# Mutating a minibinder against a UPF0735 ACT domain protein

The target is the UPF0735 ACT domain-containing protein JOC47_000836 from Halobacteroidaceae, or possibly one domain of it.

Target sequence: MEEKFYIVSEEILSEAMKKTVEAKELLNNGVENQVKEAVERVGLSRSTYYKYKDYIFLFSDEQREELVTLSLLAIDKSGVLSQVLGEIAQDKGNILTINQDLPLEDVAHVTLTIEINDLVITLEQLIDNLASIEGIRNVEIIMQSFKK

Starting binder sequence: GAERERLRRDARRASRVILAEEGLPPDTPLDVTVEDGVLTIRVPDFDVLLALFDEGRALRALVLDRRRYPRLRAVVIRTADGERQAQWYRDPDR

Modelled complex:
Amino acid sequence: MEEKFYIVSEEILSEAMKKTVEAKELLNNGVENQVKEAVERVGLSRSTYYKYKDYIFLFSDEQREELVTLSLLAIDKSGVLSQVLGEIAQDKGNILTINQDLPLEDVAHVTLTIEINDLVITLEQLIDNLASIEGIRNVEIIMQSFKK
Amino acid sequence: GAERERLRRDARRASRVILAEEGLPPDTPLDVTVEDGVLTIRVPDFDVLLALFDEGRALRALVLDRRRYPRLRAVVIRTADGERQAQWYRDPDR
Repeated sequence: MEEKFYIVSEEILSEAMKKTVEAKELLNNGVENQVKEAVERVGLSRSTYYKYKDYIFLFSDEQREELVTLSLLAIDKSGVLSQVLGEIAQDKGNILTINQDLPLEDVAHVTLTIEINDLVITLEQLIDNLASIEGIRNVEIIMQSFKK
Repeated sequence: GAERERLRRDARRASRVILAEEGLPPDTPLDVTVEDGVLTIRVPDFDVLLALFDEGRALRALVLDRRRYPRLRAVVIRTADGERQAQWYRDPDR
């Protein structure tokens, strides 16, 4: 059977489980070099540590998904979408999908899915830059997800 | 049928016009298929995809022409490696 893992809020975990993660973090970042000292620091028994250590993991922002889906409104005019795509490429976003609905009153709804792993600016700065393009409105993040 | 073949022919012709206008080779590989109301144009790379999509009013017009292509729901441009795509989609509620 393949292992199944769930992502849950720490608010529903036991103190023993949370302390196990804390002890693992102390060992991983080098604050402690021995299990004995890591578990003593957080107030956990060695036996409890080994009970949980391979089953509970911190889900951190550094492991967050590197895909973002943006929604925007673009006037239906040649060159407007090119400017959006050019700005994303210039900032090292990697465009995977482009969806454009048919225009309503000369404005088209566009949805973009972008890999942002290599983005050289913040996502917030990218959104601001896109919103400043003439003919672009309502730039919003509608989904962020993990790759794979 | 006849609609499917006409659609493929019109899409290929429009694509060739766009490629010529963008200065791309006239023999750029294009694979045009129609399945389940979706017209798919497979292109060799992302630059060709962008050229067809950004300058693609004639391709987009195919999905707008409900008289000629009543079953067409989307025009999709996809790179040969399957990694990237762009599309125009008709909202079924419209």

Every structure here is a computed model of the two proteins together, and every outcome is a prediction rather than a measurement.

## Step 1

What's the predicted binding verdict on the binder mutations F53V, R84W and Q85Y?

Unfavorable: modelled binding is far weaker, so the starting design remains the parent sequence. Originally, binder F53 in helix 2 rests against target L81 and I98. In strand 4, R84 hydrogen-bonds to target N94, and Q85 pairs its backbone with target L96 and I98. The variant cannot be placed reliably, and no single mutation can be blamed.

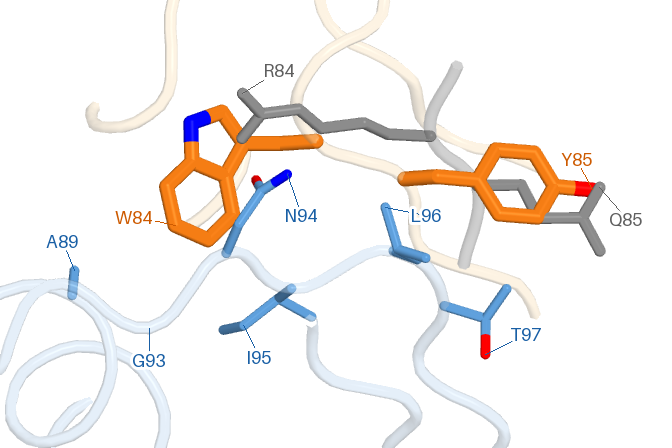
Q85Y and R84W near target N94, I95, L96 and T97, with old side chains gray, new ones orange and target residues blue. Dashes in these pictures mark polar contacts in a single prediction; the discussion ignores those that don't recur across predictions.

## Step 2

Is Q85E predicted to strengthen binding to the target?

No, computed binding stays about the same, and the parent sequence stands. Like glutamine, glutamate pairs with the backbone of target L96 and I98 and lies against T97. Strand pairing uses main-chain atoms, which may explain why the added charge matters little.

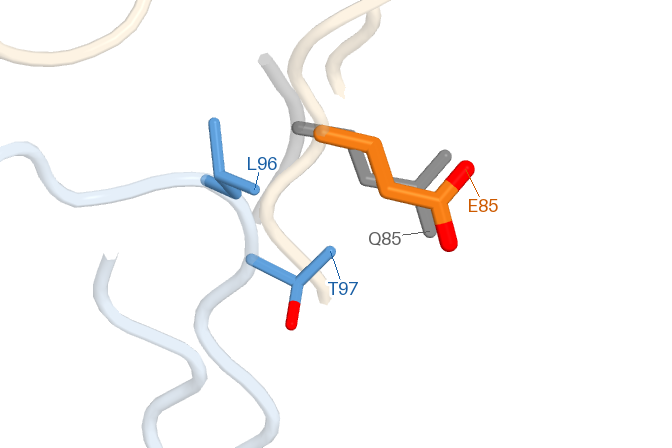
Q85E beside target L96 and T97.

## Step 3

What is the expected binding outcome of Q85V, A86V and Y89F?

Probably greatly diminished binding, so all three are dropped. In the parent sequence, Q85 and Y89 pair with the target backbone, while A86 sits against target I98. Valine may crowd that spot, but the variant has no dependable model to check.

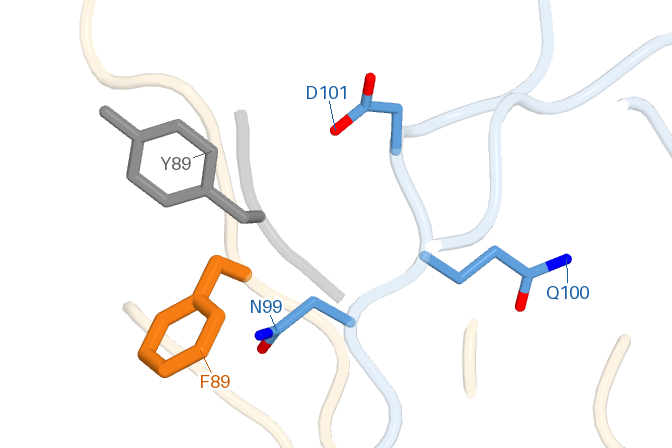
Y89F beside target N99, Q100 and D101.

## Step 4

What's the predicted verdict on Q85S, A86V and Q87A?

Unfavorable: much weaker modelled binding, and the set is discarded. Binder Q87 pairs with the backbone of target I98 and Q100 and also hydrogen-bonds to target N99. Alanine has no side-chain amide to offer, though A86V, shared with step 3, is another suspect. How this variant would dock is uncertain.

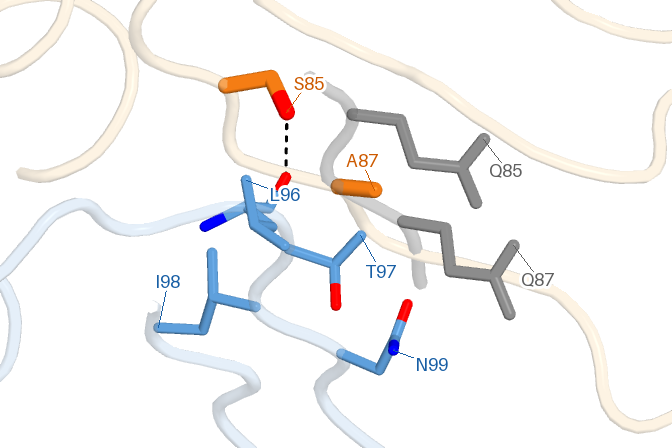
Q87A and Q85S along target L96, T97, I98 and N99.

## Step 5

Do R84S, Y89T and R94I strengthen predicted binding?

No, it gets weaker, and none is kept. Binder S84 loses arginine's hydrogen bond to target N94, and T89 only skims the target where tyrosine paired with target Q100. In the binder's tail, I94 gives up a faint contact with target L102 and P103. The pairing strand seems to loosen at both ends.

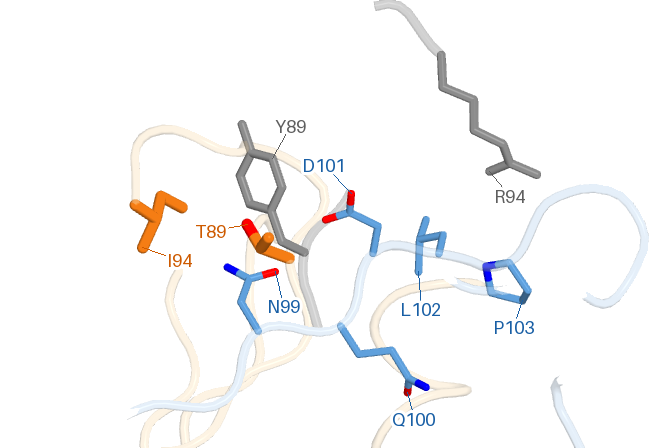
Y89T and R94I near target N99 through P103.

## Step 6

What is the expected binding outcome of A86R?

Probably sharply diminished binding, so alanine stays. Its methyl group fits against target I98, whereas the arginine variant finds no convincing placement. This mutation comes alone, so the loss is its own. A long, charged side chain likely cannot fit this snug, nonpolar site.

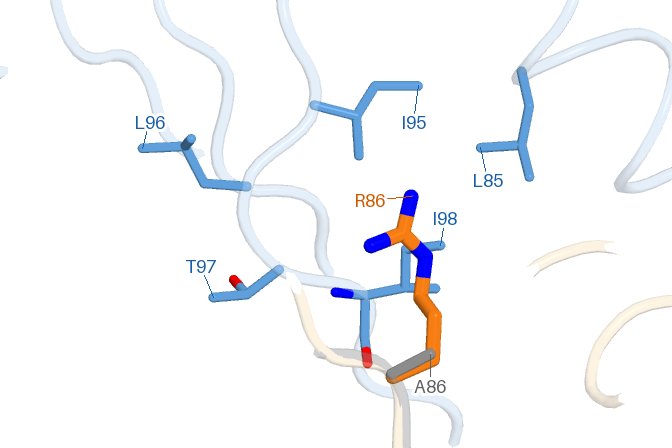
A86R, laid onto the parent sequence's pose, near target L85, I95 and I98.

## Step 7

What's the computed verdict on D54G, E55N and Y89T?

Indifferent: no real change in predicted binding, and the parent sequence is retained. Binder G54 uses its backbone to replace aspartate's hydrogen bond to target S82, and position 55 makes no lasting contact either way. Binder T89 hydrogen-bonds to target N99 and D101 and extends backbone pairing to L102, while binder Q85 loses contact with target T97. The extra polar bonds may merely replace bonds to water.

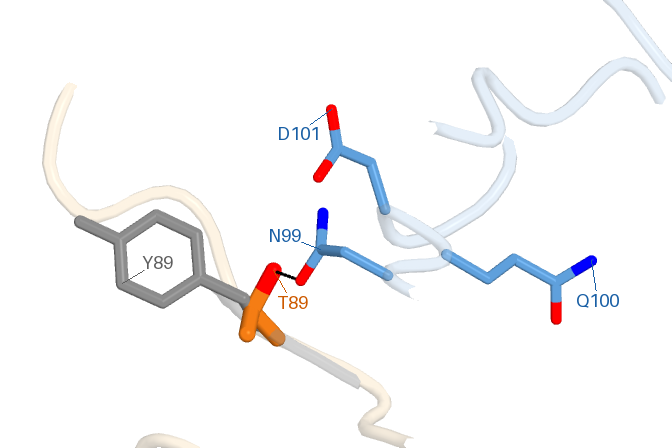
Y89T beside target N99, Q100 and D101.

## Step 8

Is Y89R expected to strengthen binding?

No, modelled binding stays about level, and tyrosine remains. Both residues make the same backbone pairing with target Q100, suggesting that the main chain does most of the work here.

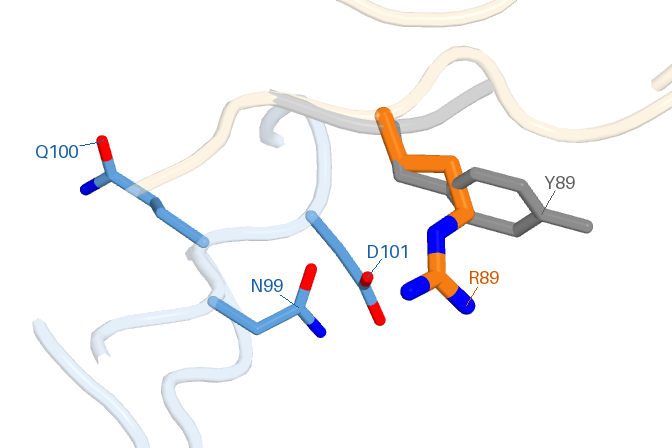
Y89R near target N99, Q100 and D101.

## Step 9

What binding outcome is expected from L50I, D54N and A86L?

Probably much poorer binding, so the parent sequence is unchanged. Before mutation, binder L50 grazes target L85 and I98, D54 bonds to target S82, and A86 meets target I98. No trustworthy complex emerges afterward. Crowding at binder position 86 would agree with step 6, although the helix mutations may contribute.

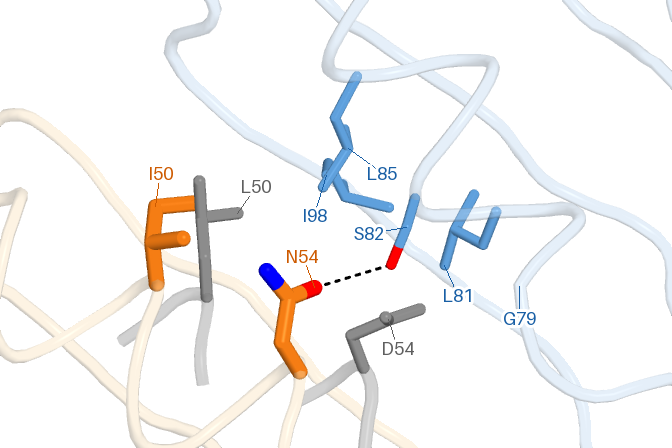
D54N and L50I facing target L81, S82, L85 and I98.

## Step 10

What's the predicted verdict on R57K, W88S and R90F?

Unfavorable: weaker computed binding, and the mutations are set aside. Binder R57 has no consistent target partner, but W88 both leans on and hydrogen-bonds to target Q100, and R90 contacts target L102. Losing the large indole ring is a plausible cost, though the variant's position is too uncertain to confirm it.

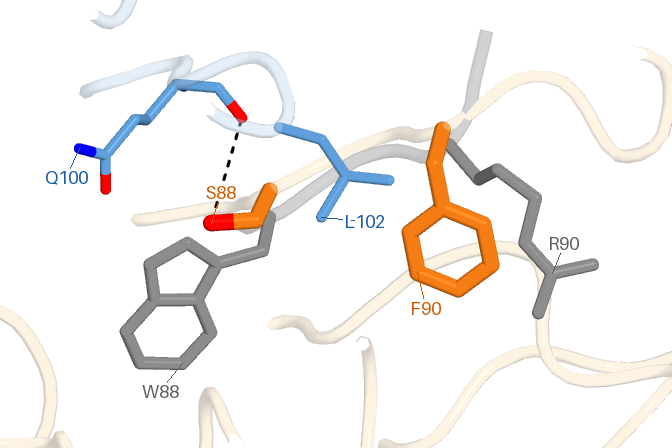
W88S and R90F near target Q100 and L102.

## Step 11

Does E83I strengthen binding in the model?

No, predicted binding is about the same, and the mutation is not adopted. This binder loop position only brushes target L96 with either side chain, so isoleucine presumably buries little surface. Elsewhere, binder R60 gains contact with target L102 without evident benefit.

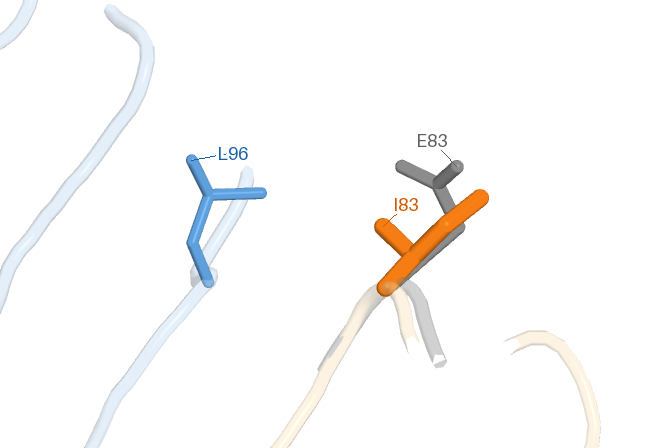
E83I beside target L96.

## Step 12

What is the expected binding outcome of W88Y?

Probably diminished binding, so tryptophan is kept. Tyrosine still lies against target Q100, but the hydrogen bond to it disappears. An aromatic ring alone seems insufficient: the indole likely supplies both a broad face and a well-placed donor.

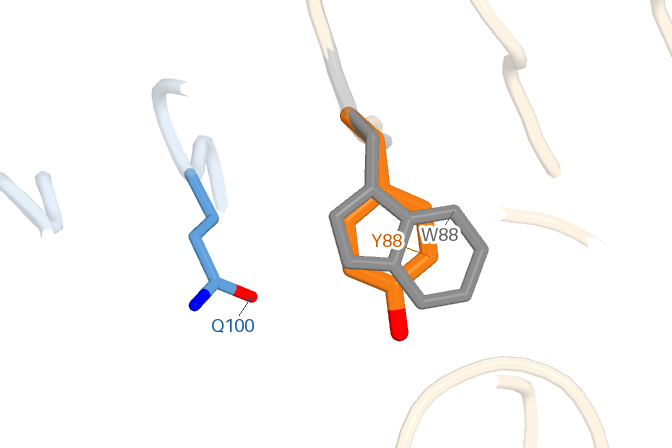
W88Y beside target Q100.

## Step 13

What's the modelled verdict on R57Q, L64I and R84W?

Unfavorable: far weaker predicted binding, and nothing carries forward. In the parent sequence, L64 in helix 3 touches target L102, R84 bonds to target N94, and R57 has no stable contact. As in step 1, a variant containing R84W cannot be docked with confidence, which casts suspicion on that mutation without isolating it.

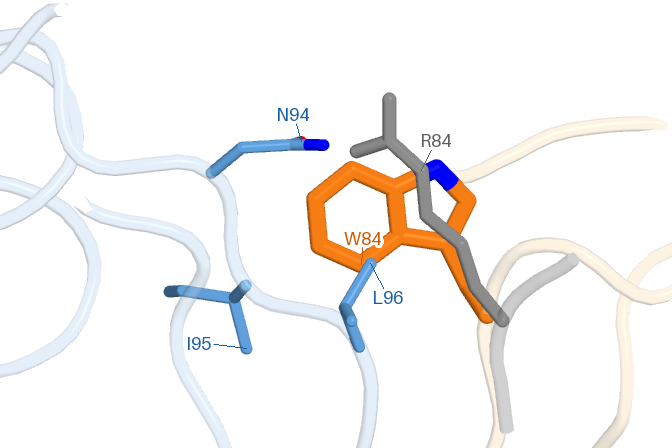
R84W near target N94, I95 and L96.

## Step 14

Is L50M predicted to strengthen binding?

No, computed binding hardly moves, and leucine stays. In helix 2, the longer, flexible methionine settles against target L85, which leucine only grazes. That closer contact is apparently not enough to matter.

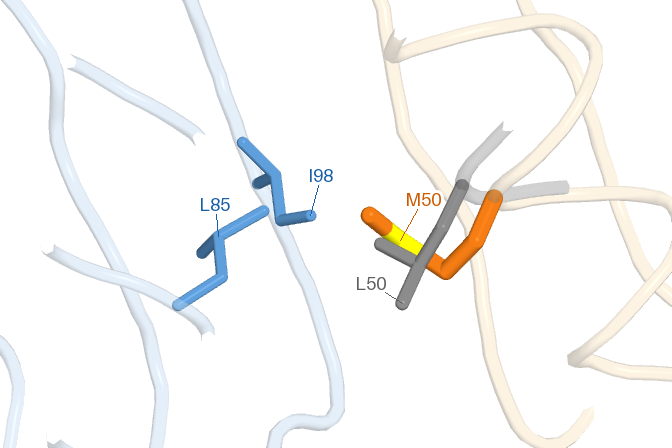
L50M facing target L85 and I98.

## Step 15

What is the expected outcome of F46M, E83I and Y89K?

Probably unchanged binding, so the parent sequence holds. Binder M46 preserves phenylalanine's nonpolar contact with target I95, and I83 remains at the fringe of target L96. Binder K89 loses the pairing with target Q100, while binder R60 replaces R90 against target L102. These shifts may be minor or may offset one another.

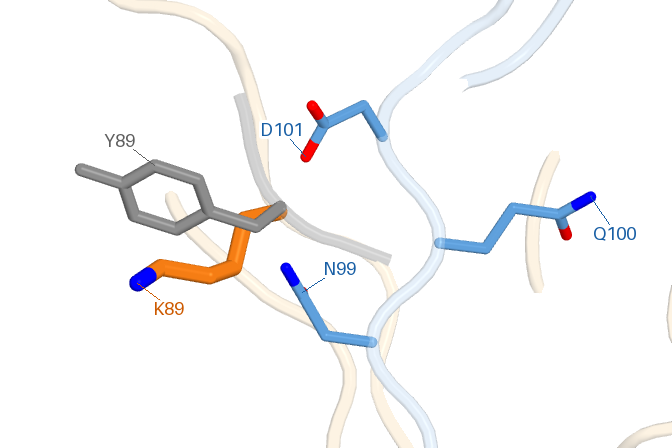
Y89K beside target N99, Q100 and D101.

## Step 16

What's the predicted verdict on D54L, Q85E and R90W?

Favorable: much stronger modelled binding, and this variant becomes the parent sequence. Binder L54 trades aspartate's hydrogen bond to target S82 for packing across L81, S82 and L85 on the target helix. Binder W90 takes over arginine's contact with target L102 and W88 joins it there, although Q87 loses its hydrogen bond to target N99.

Binder E85 keeps glutamine's contacts and makes no real difference alone in step 2. The gain therefore likely comes from D54L, R90W or both, as hydrophobic side chains replace charged ones against the target's leucines.

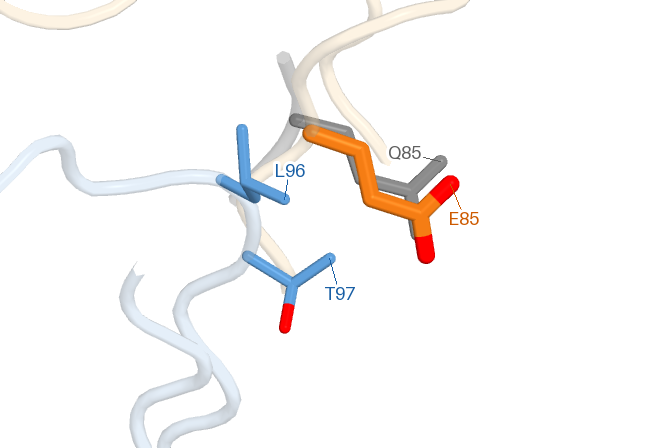
Q85E next to target L96 and T97.

## Step 17

Does D10E strengthen predicted binding?

Yes, binding is computed to be stronger, and E10 joins the parent sequence. This helix 1 position has no persistent target contact as either residue. Elsewhere, binder Q87 regains its bond to target N99, and binder D91 pairs with the backbone of target L102 while approaching the like-charged target D101. The effect appears indirect, and the contacts do not reveal how it arises.

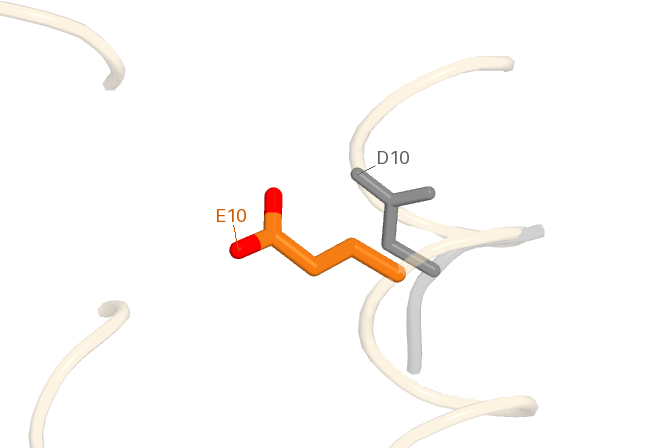
D10E, with no target residue close enough to be drawn.

## Step 18

What is the expected binding outcome of V63L, A86I and Y89S?

Probably greatly diminished binding, so these mutations are left out. Binder L63 still meets target L102, I86 still meets target I98, and S89 keeps its backbone pairing while adding a hydrogen bond to target N99. However, binder L54 loses contact with target L81. Extra bulk at binder position 86 or 63 may wedge the surfaces apart.

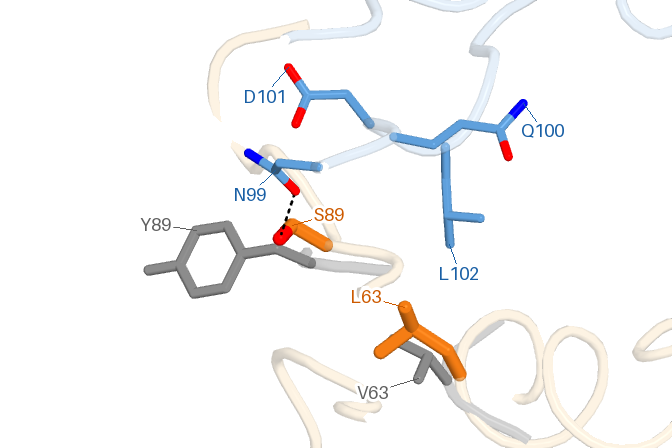
Y89S and V63L near target N99, Q100, D101 and L102.

## What do the predictions favor for this target?

The best design is the one from step 17. It carries D10E, D54L, Q85E and R90W and is predicted to bind far better than the start.

Final binder sequence: GAERERLRREARRASRVILAEEGLPPDTPLDVTVEDGVLTIRVPDFDVLLALFLEGRALRALVLDRRRYPRLRAVVIRTADGEREAQWYWDPDR

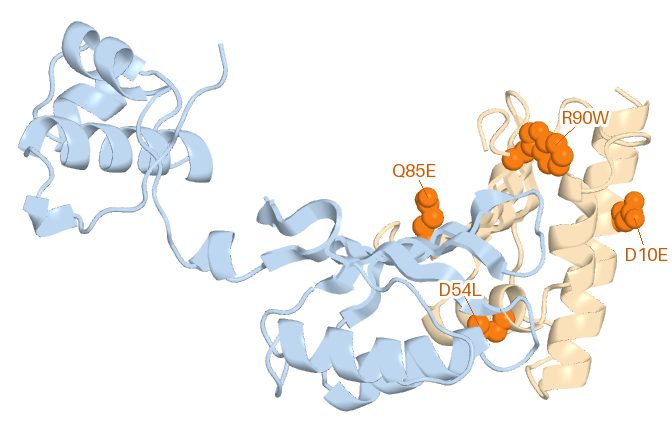
The whole final complex, with the target pale blue, the binder pale orange and side chains that differ from the start as orange spheres.

The predictions favor a binder that pairs its backbone with target L96, I98, Q100 and L102, here through binder positions 85, 87, 89 and 91. Positions 85 and 89 accept some other side chains. Polar contacts accompany this pairing: binder R84 with target N94, binder Q87 with target N99, and a salt bridge from binder R60 to target D76.

They also favor nonpolar cover for the target's hydrophobic residues. Binder F46, F53 and L54 together cover target I95, I98, L81 and L85, while binder V63, L64, W88 and W90 gather around target L102. Away from the interface, glutamate is preferred to aspartate at binder position 10, for unclear reasons.

The main thing to avoid is enlarging binder A86, since every variant that does so is predicted to bind far more weakly, though only arginine is tested alone. Binder position 88 is best left as tryptophan, which both covers and hydrogen-bonds to target Q100. Replacing binder R84 also looks risky, although that evidence comes only from combined mutations.